# Substitutions in an antibody Fv modelled against a DUF397 domain-containing protein

The target is a bacterial DUF397 domain-containing protein: MTVERYAFNDCEATTAAGVPLRIPAGVHHVERRSLVFRVRLGGRELDLTLAEWERLLDAGCVGPVVAAADPPGTGETHPG

The starting Fv, numbered sequentially along each chain, is: VH: EVQLVQSGGDLVQPGGSLRLSCAVSGFTISDNRMTWVRQAPGRGLEWVSLINQAGITGYADSVKGRFTISRDNSKNTLYLQMNSLRVEDTAVYYCARLPVVEPNGKAKDYWGQGTLVTVSS VL: DIQMTQSPSALSASVGDRVTITCQASQDTLMGVNWYQQKPGKAPKLLIYDTSTLHTGVPSRFSGGGSGTDFTFTISSLQPEDIATYYCHQRHGNVYTFGQGTKVELK

Here is the predicted structure of the unmutated complex.
């Protein structure tokens, strides 16, 4: 299992258990488990389904951390 | 029933322009991530472009600056405007909704029939 | 930018053989891979999504696995109708990348 850093905008999400909550802006560690994306928020862990993870990506709420550690924005392939 | 019906393929000269269309029925394109994928003769699949539910667009490096994805939500139709065409853009172009996991746990994808674009002098 | 490298680019096998295709991502995106089958003149067909989940109606001889950057696709017992080109496919942010494809032929 690999833990990676992802940049988040301040956004709403629903956990795999159906609990709505807010993910604060910042860089958070994310681990892919077999069924979930586990987001580490300080001393808490939140589990998101693949469907919810993709929704957050589509909304521009989360994105990979790029070389300049920029916050996530609108998704764009091959930004030059 | 879902249908993605493509049109607009043609033979064009290098430097020319062409607009591909993909008329969709059976789902609302503005609620979905829509893509273009191409395949040059005898070659593999290459993702070209997307537009998502939020109107965010993306492009492969090979087409960035020359191709523009757009949609007309009132016609439920996806477009690809291709400018400054090159011989290497010769391919069958597919419009598609690539797989996304739905709440029921199943993934579903839809593909158009493909349309040939030939760029040749 | 994610690059997806499939291996091998082509193979020949007999009916009943086990076939394994690998796909390597240039970096770990935490995303799984999808596997597509394509026959000449046809649009690709989804076989497996999110690494290991068979699409509805796909025979159980097809399977997928792996994690991180290394993924596998297996046909446990090759059938004549499995002659096709196979592609892995992955999402990274709002970028998609196909592998270059693996052509499977009968001996």
């Amino acid at each position: 299992m690999t833990v990676e850093r992802y940049a988040f905008n301040d956004c709403e999400a629903t956990t795999a258990a159906g609990v709505p909550l807010r993910i604060p802006a910042g860089v958070h560690h994310v681990e892919r488990r077999s069924l979930v994306f586990r987001v580490r928020l300080g001393g808490r862990e939140l589990d998101l389904t693949l469907a919810e993870w993709e929704r957050l990506l589509d909304a521009g709420c989360v994105g990979p951390v790029v070389a300049a550690a920029d916050p996530p924005g609108t998704g764009e392939t091959h930004p030059g | 029933e879902v249908q993605l019906v493509q049109s607009g393929g043609d033979l064009v000269q290098p430097g020319g322009s062409l607009r591909l269309s993909c008329a969709v029925s059976g789902f609302t394109i503005s609620d979905n991530r829509m893509t273009w994928v191409r395949q040059a003769p005898g070659r593999g699949l290459e993702w070209v472009s997307l537009i998502n539910q939020a109107g965010i667009t993306g492009y492969a490096d090979s087409v960035k600056g020359r191709f523009t994805i757009s949609r007309d939500n009132s016609k439920n139709t996806l477009y690809l405007q291709m400018n400054s065409l090159r011989v290497e853009d010769t391919a069958v172009y597919y419009c598609a909704r690539l797989p996304v996991v739905e709440p029921n746990g199943k993934a579903k994808d839809y593909w158009g029939q493909g349309t040939l674009v030939t760029v040749s002098s | 930018d994610i690059q997806m490298t499939q291996s091998p680019s082509a193979l020949s096998a007999s009916v009943g053989d086990r076939v394994t295709i690998t796909c390597q991502a240039s970096q770990d995106t935490l995303m799984g891979v999808n596997w597509y089958q394509q026959k000449p003149g046809k649009a690709p067909k989804l076989l497996i999504y999110d690494t290991s989940t068979l699409h509805t109606g796909v025979p159980s001889r097809f399977s997928g696995g792996g994690s991180g950057t290394d993924f596998t696709f297996t046909i446990s017992s090759l059938q004549p109708e499995d002659i096709a080109t196979y592609y892995c496919h992955q999402r990274h942010g709002n970028v998609y990348t196909f592998g270059q494809g693996t052509k499977v032929e009968l001996k």

All structures and outcomes below are computed predictions, and none rests on a binding measurement.

## Round 1: light L30V

In the starting design, the first reference, light L30 in CDR-L1 packs against target T2, E4, Y6, V30, R32 and F37, and forms a backbone hydrogen bond with R32. With valine, predicted affinity is higher, and the variant becomes the reference.

Valine keeps the contacts with target E4, Y6, V30 and F37 but gives up T2 and R32. Light D28 gains packing against target E4, and light M31 shifts from target E54 to W53. The shorter hydrophobic side chain may let the loop settle better against the target's strands.

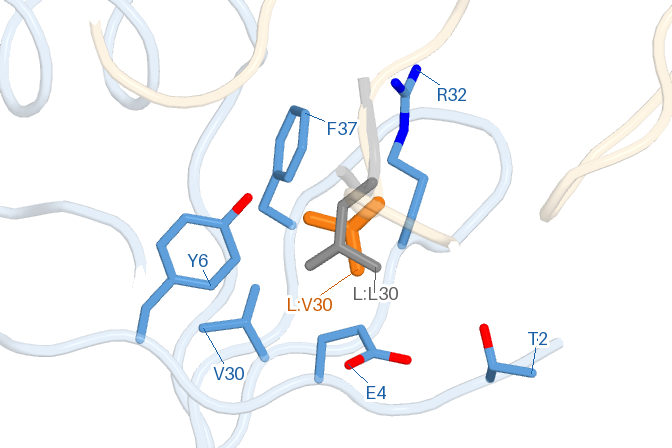
Light L30V beside target T2, E4, Y6, V30, R32 and F37, with the old side chain gray, the new one orange and target residues blue. Here and below, any dashes link polar atoms that lie close in one sampled model; the text follows the consensus of the predictions, so the two can differ.

## Round 2: heavy E102T

Heavy E102 in CDR-H3 has no stable contact with the target. The threonine variant scores below the reference.

Threonine only grazes target A51. Elsewhere, heavy A54 gains packing against target A59, and light V30 and H92 gain hydrogen bonds to target E4. Light T29 loses its backbone hydrogen bond to target Y6, and light D28 leaves E4. These mixed changes do not clearly explain the result.

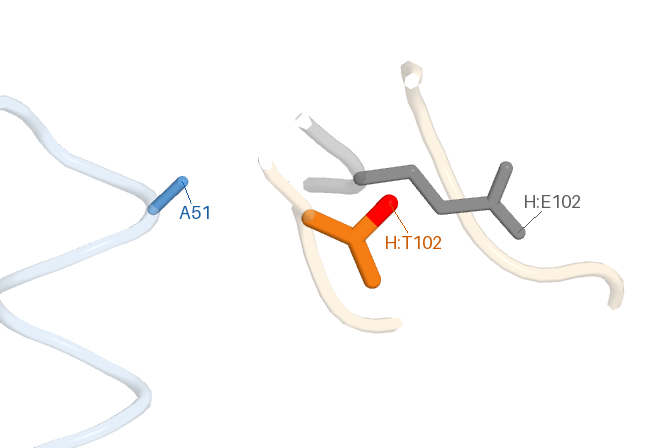
Heavy E102T with target A51.

## Round 3: light R91I

Light R91 in CDR-L3 forms salt bridges with target E54 and D58 and packs against L57. The substitution brings a large predicted loss.

No reliable binding mode emerges. Isoleucine is short and uncharged, so it probably leaves these two helical carboxylates without an important partner.

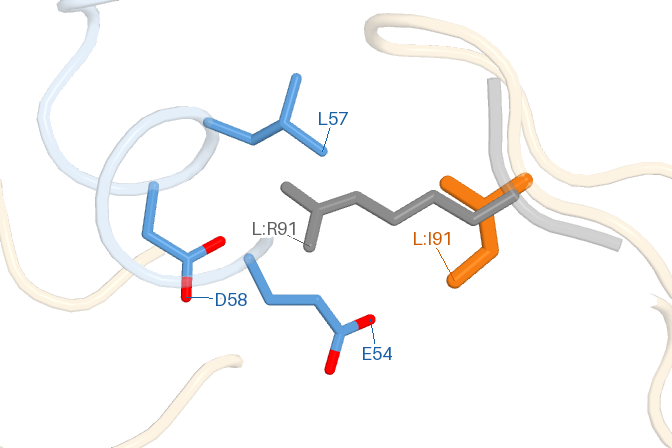
Light R91I laid onto the earlier design's pose, with target E54, L57 and D58.

## Round 4: heavy R33H + heavy I56G

Heavy R33 in CDR-H1 forms a salt bridge with target D58, while heavy I56 in CDR-H2 brushes target D58, A59 and G60. The pair scores far below the reference.

The Fv cannot be placed with confidence. Histidine is shorter than arginine and mostly neutral, and glycine may loosen CDR-H2. Either could be responsible.

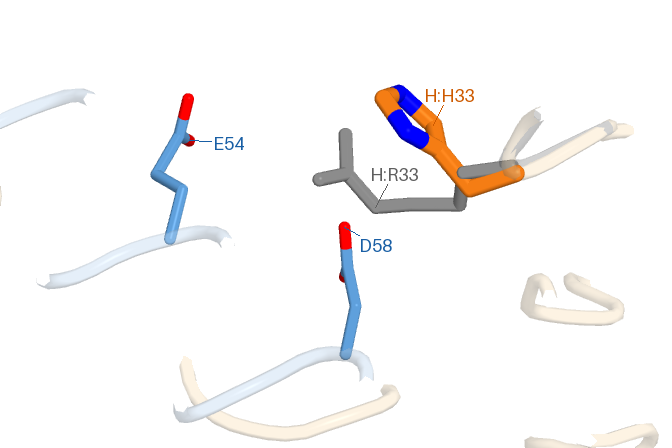
Heavy R33H laid onto the earlier design's pose, with target E54 and D58.

## Round 5: light T29I + light G93A

Light T29 makes a backbone hydrogen bond to target Y6, and light G93 lies at the fringe of target L57 and P64. Predicted affinity is much lower.

The geometry of the complex becomes uncertain. A backbone bond does not require threonine, so the contacts offer no direct explanation, and the two substitutions are not separated here.

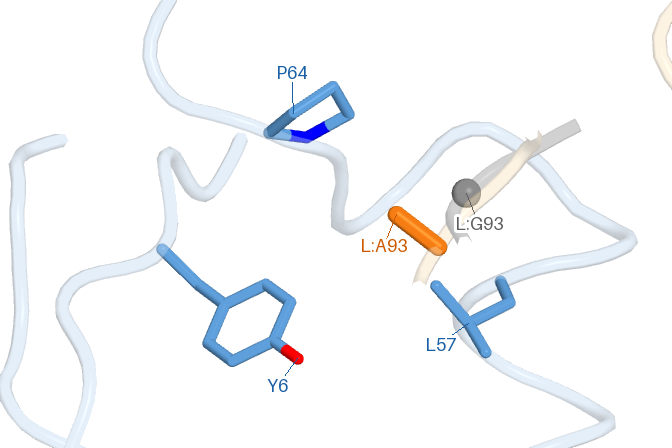
Light G93A with target Y6, L57 and P64.

## Round 6: heavy G58Q

Heavy G58, at the edge of CDR-H2, makes no consistent target contact. With glutamine, the modelled interface deteriorates sharply.

No dependable pose remains, although there was no contact to lose. A long side chain may crowd its surroundings here.

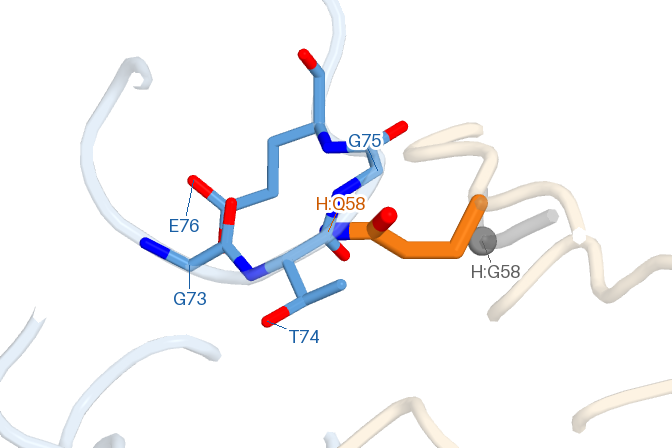
Heavy G58Q laid onto the earlier design's pose, with target G73, T74, G75 and E76.

## Round 7: light D50G

Light D50 in CDR-L2 forms a salt bridge with target R32 and packs against target L50. Glycine produces a large predicted loss.

The variant has no well-defined placement. Removing the side chain eliminates both the charge pairing and the packing, which suggests that this aspartate helps anchor the light chain.

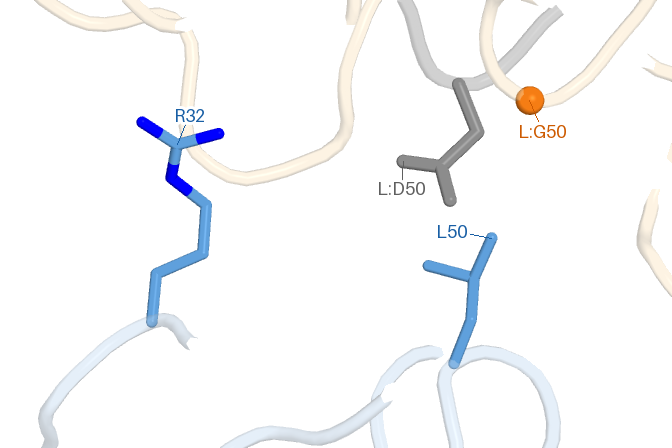
Light D50G with target R32 and L50.

## Round 8: light G93F

Light G93 makes only marginal contact with target L57 and P64. Predicted affinity is essentially unchanged with phenylalanine, and the reference is retained.

The ring packs against target Y6, L57, V62, G63 and P64, while light H92 loses its contact with P64. More packing thus brings no net benefit. Tolerance of so large a residue points to light T29I as the likelier problem in round 5, though that substitution is not tested alone.

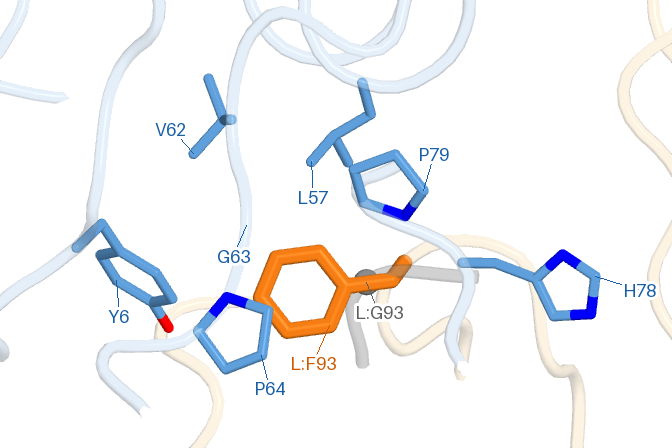
Light G93F with target Y6, L57, V62, G63, P64, H78 and P79.

## Round 9: heavy R33K + heavy G58T

Heavy R33 pairs with target D58, and heavy G58 has no persistent contact. This variant falls far below the reference.

Its orientation on the target is unresolved. Lysine keeps the charge but lacks arginine's forked hydrogen-bonding group, and threonine adds bulk where glutamine already gave a predicted loss. The cost cannot be assigned to either.

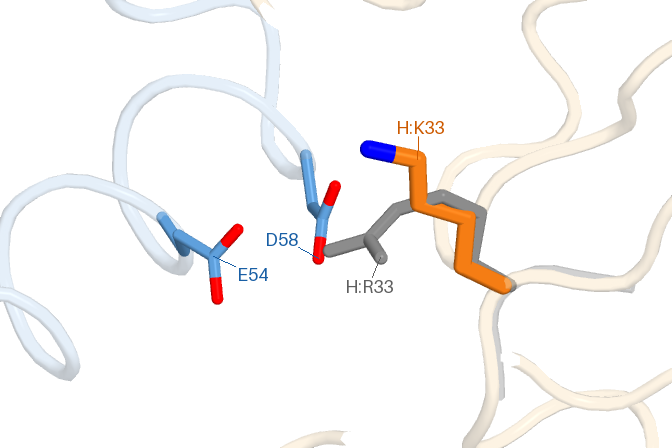
Heavy R33K laid onto the earlier design's pose, with target E54 and D58.

## Round 10: heavy T57I + heavy G58A

Neither heavy T57 nor heavy G58 holds a steady contact with the target. The modelled interface improves, and both substitutions join light L30V in the reference.

The new side chains also lack stable target contacts. However, light N94 gains a hydrogen bond to the backbone of target L57, while heavy N52 loses packing against target D58. The benefit is probably indirect, perhaps a small adjustment of CDR-H2, and belongs to the pair. Alanine may fit where larger residues do not.

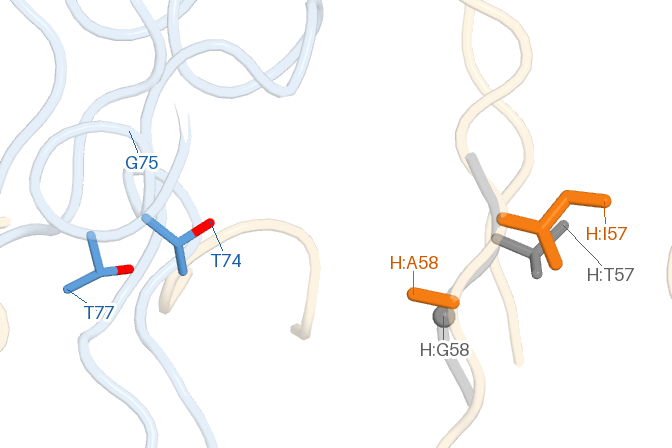
Heavy T57I + heavy G58A with target T74, G75 and T77.

## Round 11: heavy A54S + heavy V101T

Heavy A54 lightly touches target D58 and A59, and heavy V101 packs against target L50. Together the substitutions make predicted affinity much lower.

No convincing complex is obtained. Both add a hydroxyl, and threonine's could be costly against the nonpolar target L50, but a contribution from serine cannot be excluded.

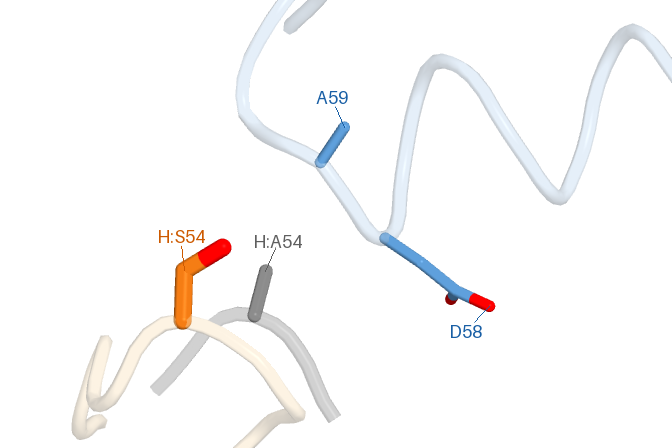
Heavy A54S laid onto the earlier design's pose, with target D58 and A59.

## Round 12: heavy Q53R

Heavy Q53 in CDR-H2 hydrogen-bonds to target D58 and packs against it. Arginine gives a predicted loss.

It forms a salt bridge with target D58, and heavy N52 regains packing there, but light N94 loses its bond to target L57. Since heavy R33 and light R91 already engage target D58, another positive charge may add little while displacing its neighbours.

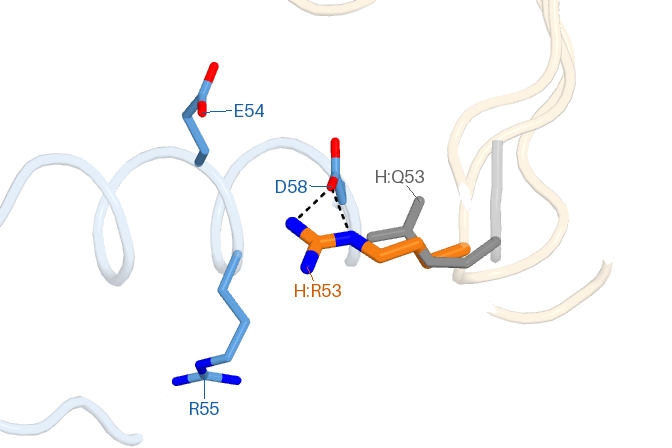
Heavy Q53R with target E54, R55 and D58.

## Round 13: heavy R33Y + heavy Q53A

In the current reference, heavy R33 forms salt bridges with target E54 and D58 and packs against D58, to which heavy Q53 also hydrogen-bonds. The modelled interface deteriorates severely.

The binding mode is no longer defined. Neither the salt bridges nor the glutamine's hydrogen bond can survive these substitutions, a plausible cause, though their shares are unknown.

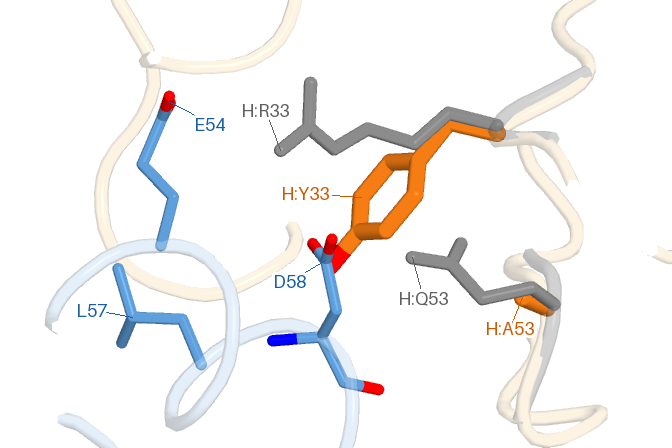
Heavy R33Y + heavy Q53A laid onto the earlier design's pose, with target E54, L57 and D58.

## Round 14: light N94L

Light N94 in CDR-L3 hydrogen-bonds to the backbone of target L57. The leucine variant scores far below the reference.

Leucine merely skims target L57 and D58, and new packing between light V30 and target V3 does not compensate. A nonpolar side chain cannot supply the hydrogen bond and probably suits this polar spot poorly.

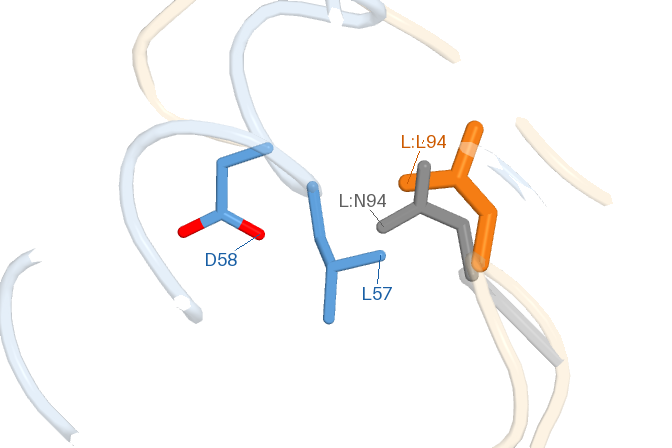
Light N94L with target L57 and D58.

## Round 15: heavy N52Y + light D50N

Heavy N52 hydrogen-bonds to the backbone of target D58. Light D50 pairs with target R32 and packs against target L50. The combination yields a large predicted loss.

The pose is again unreliable. Tyrosine may be too bulky for the asparagine's place, and neutralising light D50 removes a salt bridge, as in round 7. Neither effect is isolated.

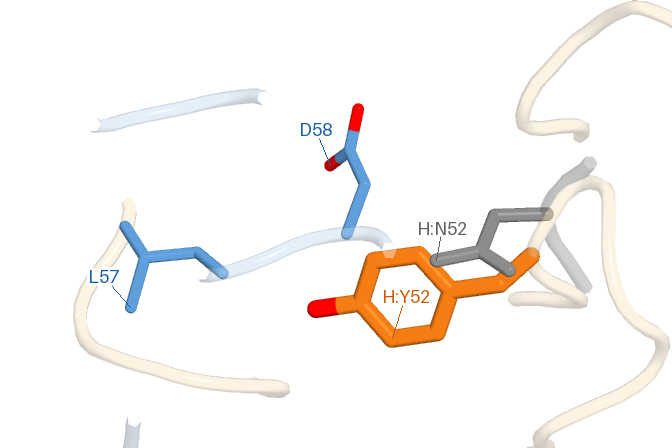
Heavy N52Y laid onto the earlier design's pose, with target L57 and D58.

## Final design and target preferences

The best design is the round 10 variant, carrying light L30V + heavy T57I + heavy G58A. It scores far above the starting design, and its interface is predicted with confidence.

Its sequence is: VH: EVQLVQSGGDLVQPGGSLRLSCAVSGFTISDNRMTWVRQAPGRGLEWVSLINQAGIIAYADSVKGRFTISRDNSKNTLYLQMNSLRVEDTAVYYCARLPVVEPNGKAKDYWGQGTLVTVSS VL: DIQMTQSPSALSASVGDRVTITCQASQDTVMGVNWYQQKPGKAPKLLIYDTSTLHTGVPSRFSGGGSGTDFTFTISSLQPEDIATYYCHQRHGNVYTFGQGTKVELK

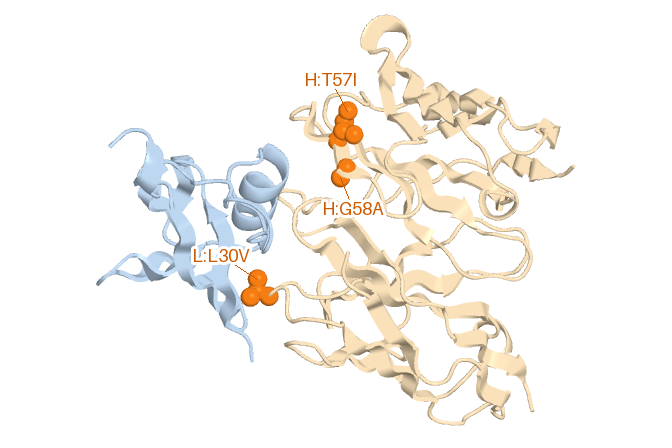
The final complex, with the target pale blue, the binder pale orange and the side chains that differ from the start as orange spheres.

The predictions favor arginines at light 91 and heavy 33 facing the acidic helical residues, target E54 and D58. The evidence is direct for light R91, whereas heavy R33 is changed only in pairs. Around them, neutral amides at heavy 52, heavy 53 and light 94 supply hydrogen bonds to target D58 and the L57 backbone. Aspartate at light 50 complements target R32.

On the target's strands, the models prefer valine to leucine at light 30, against target E4, Y6, V30 and F37. Light T29 holds target Y6 through the backbone, light M31 covers target F37 and W53, and heavy V101 offers a nonpolar surface to target L50. Away from steady contact, isoleucine and alanine at heavy 57 and 58 are favored together.

The predictions argue against removing the existing salt bridges, adding arginine at heavy 53, or placing leucine at light 94, threonine at heavy 102 or glutamine at heavy 58. Extra aromatic packing at light 93 is tolerated but offers no predicted gain.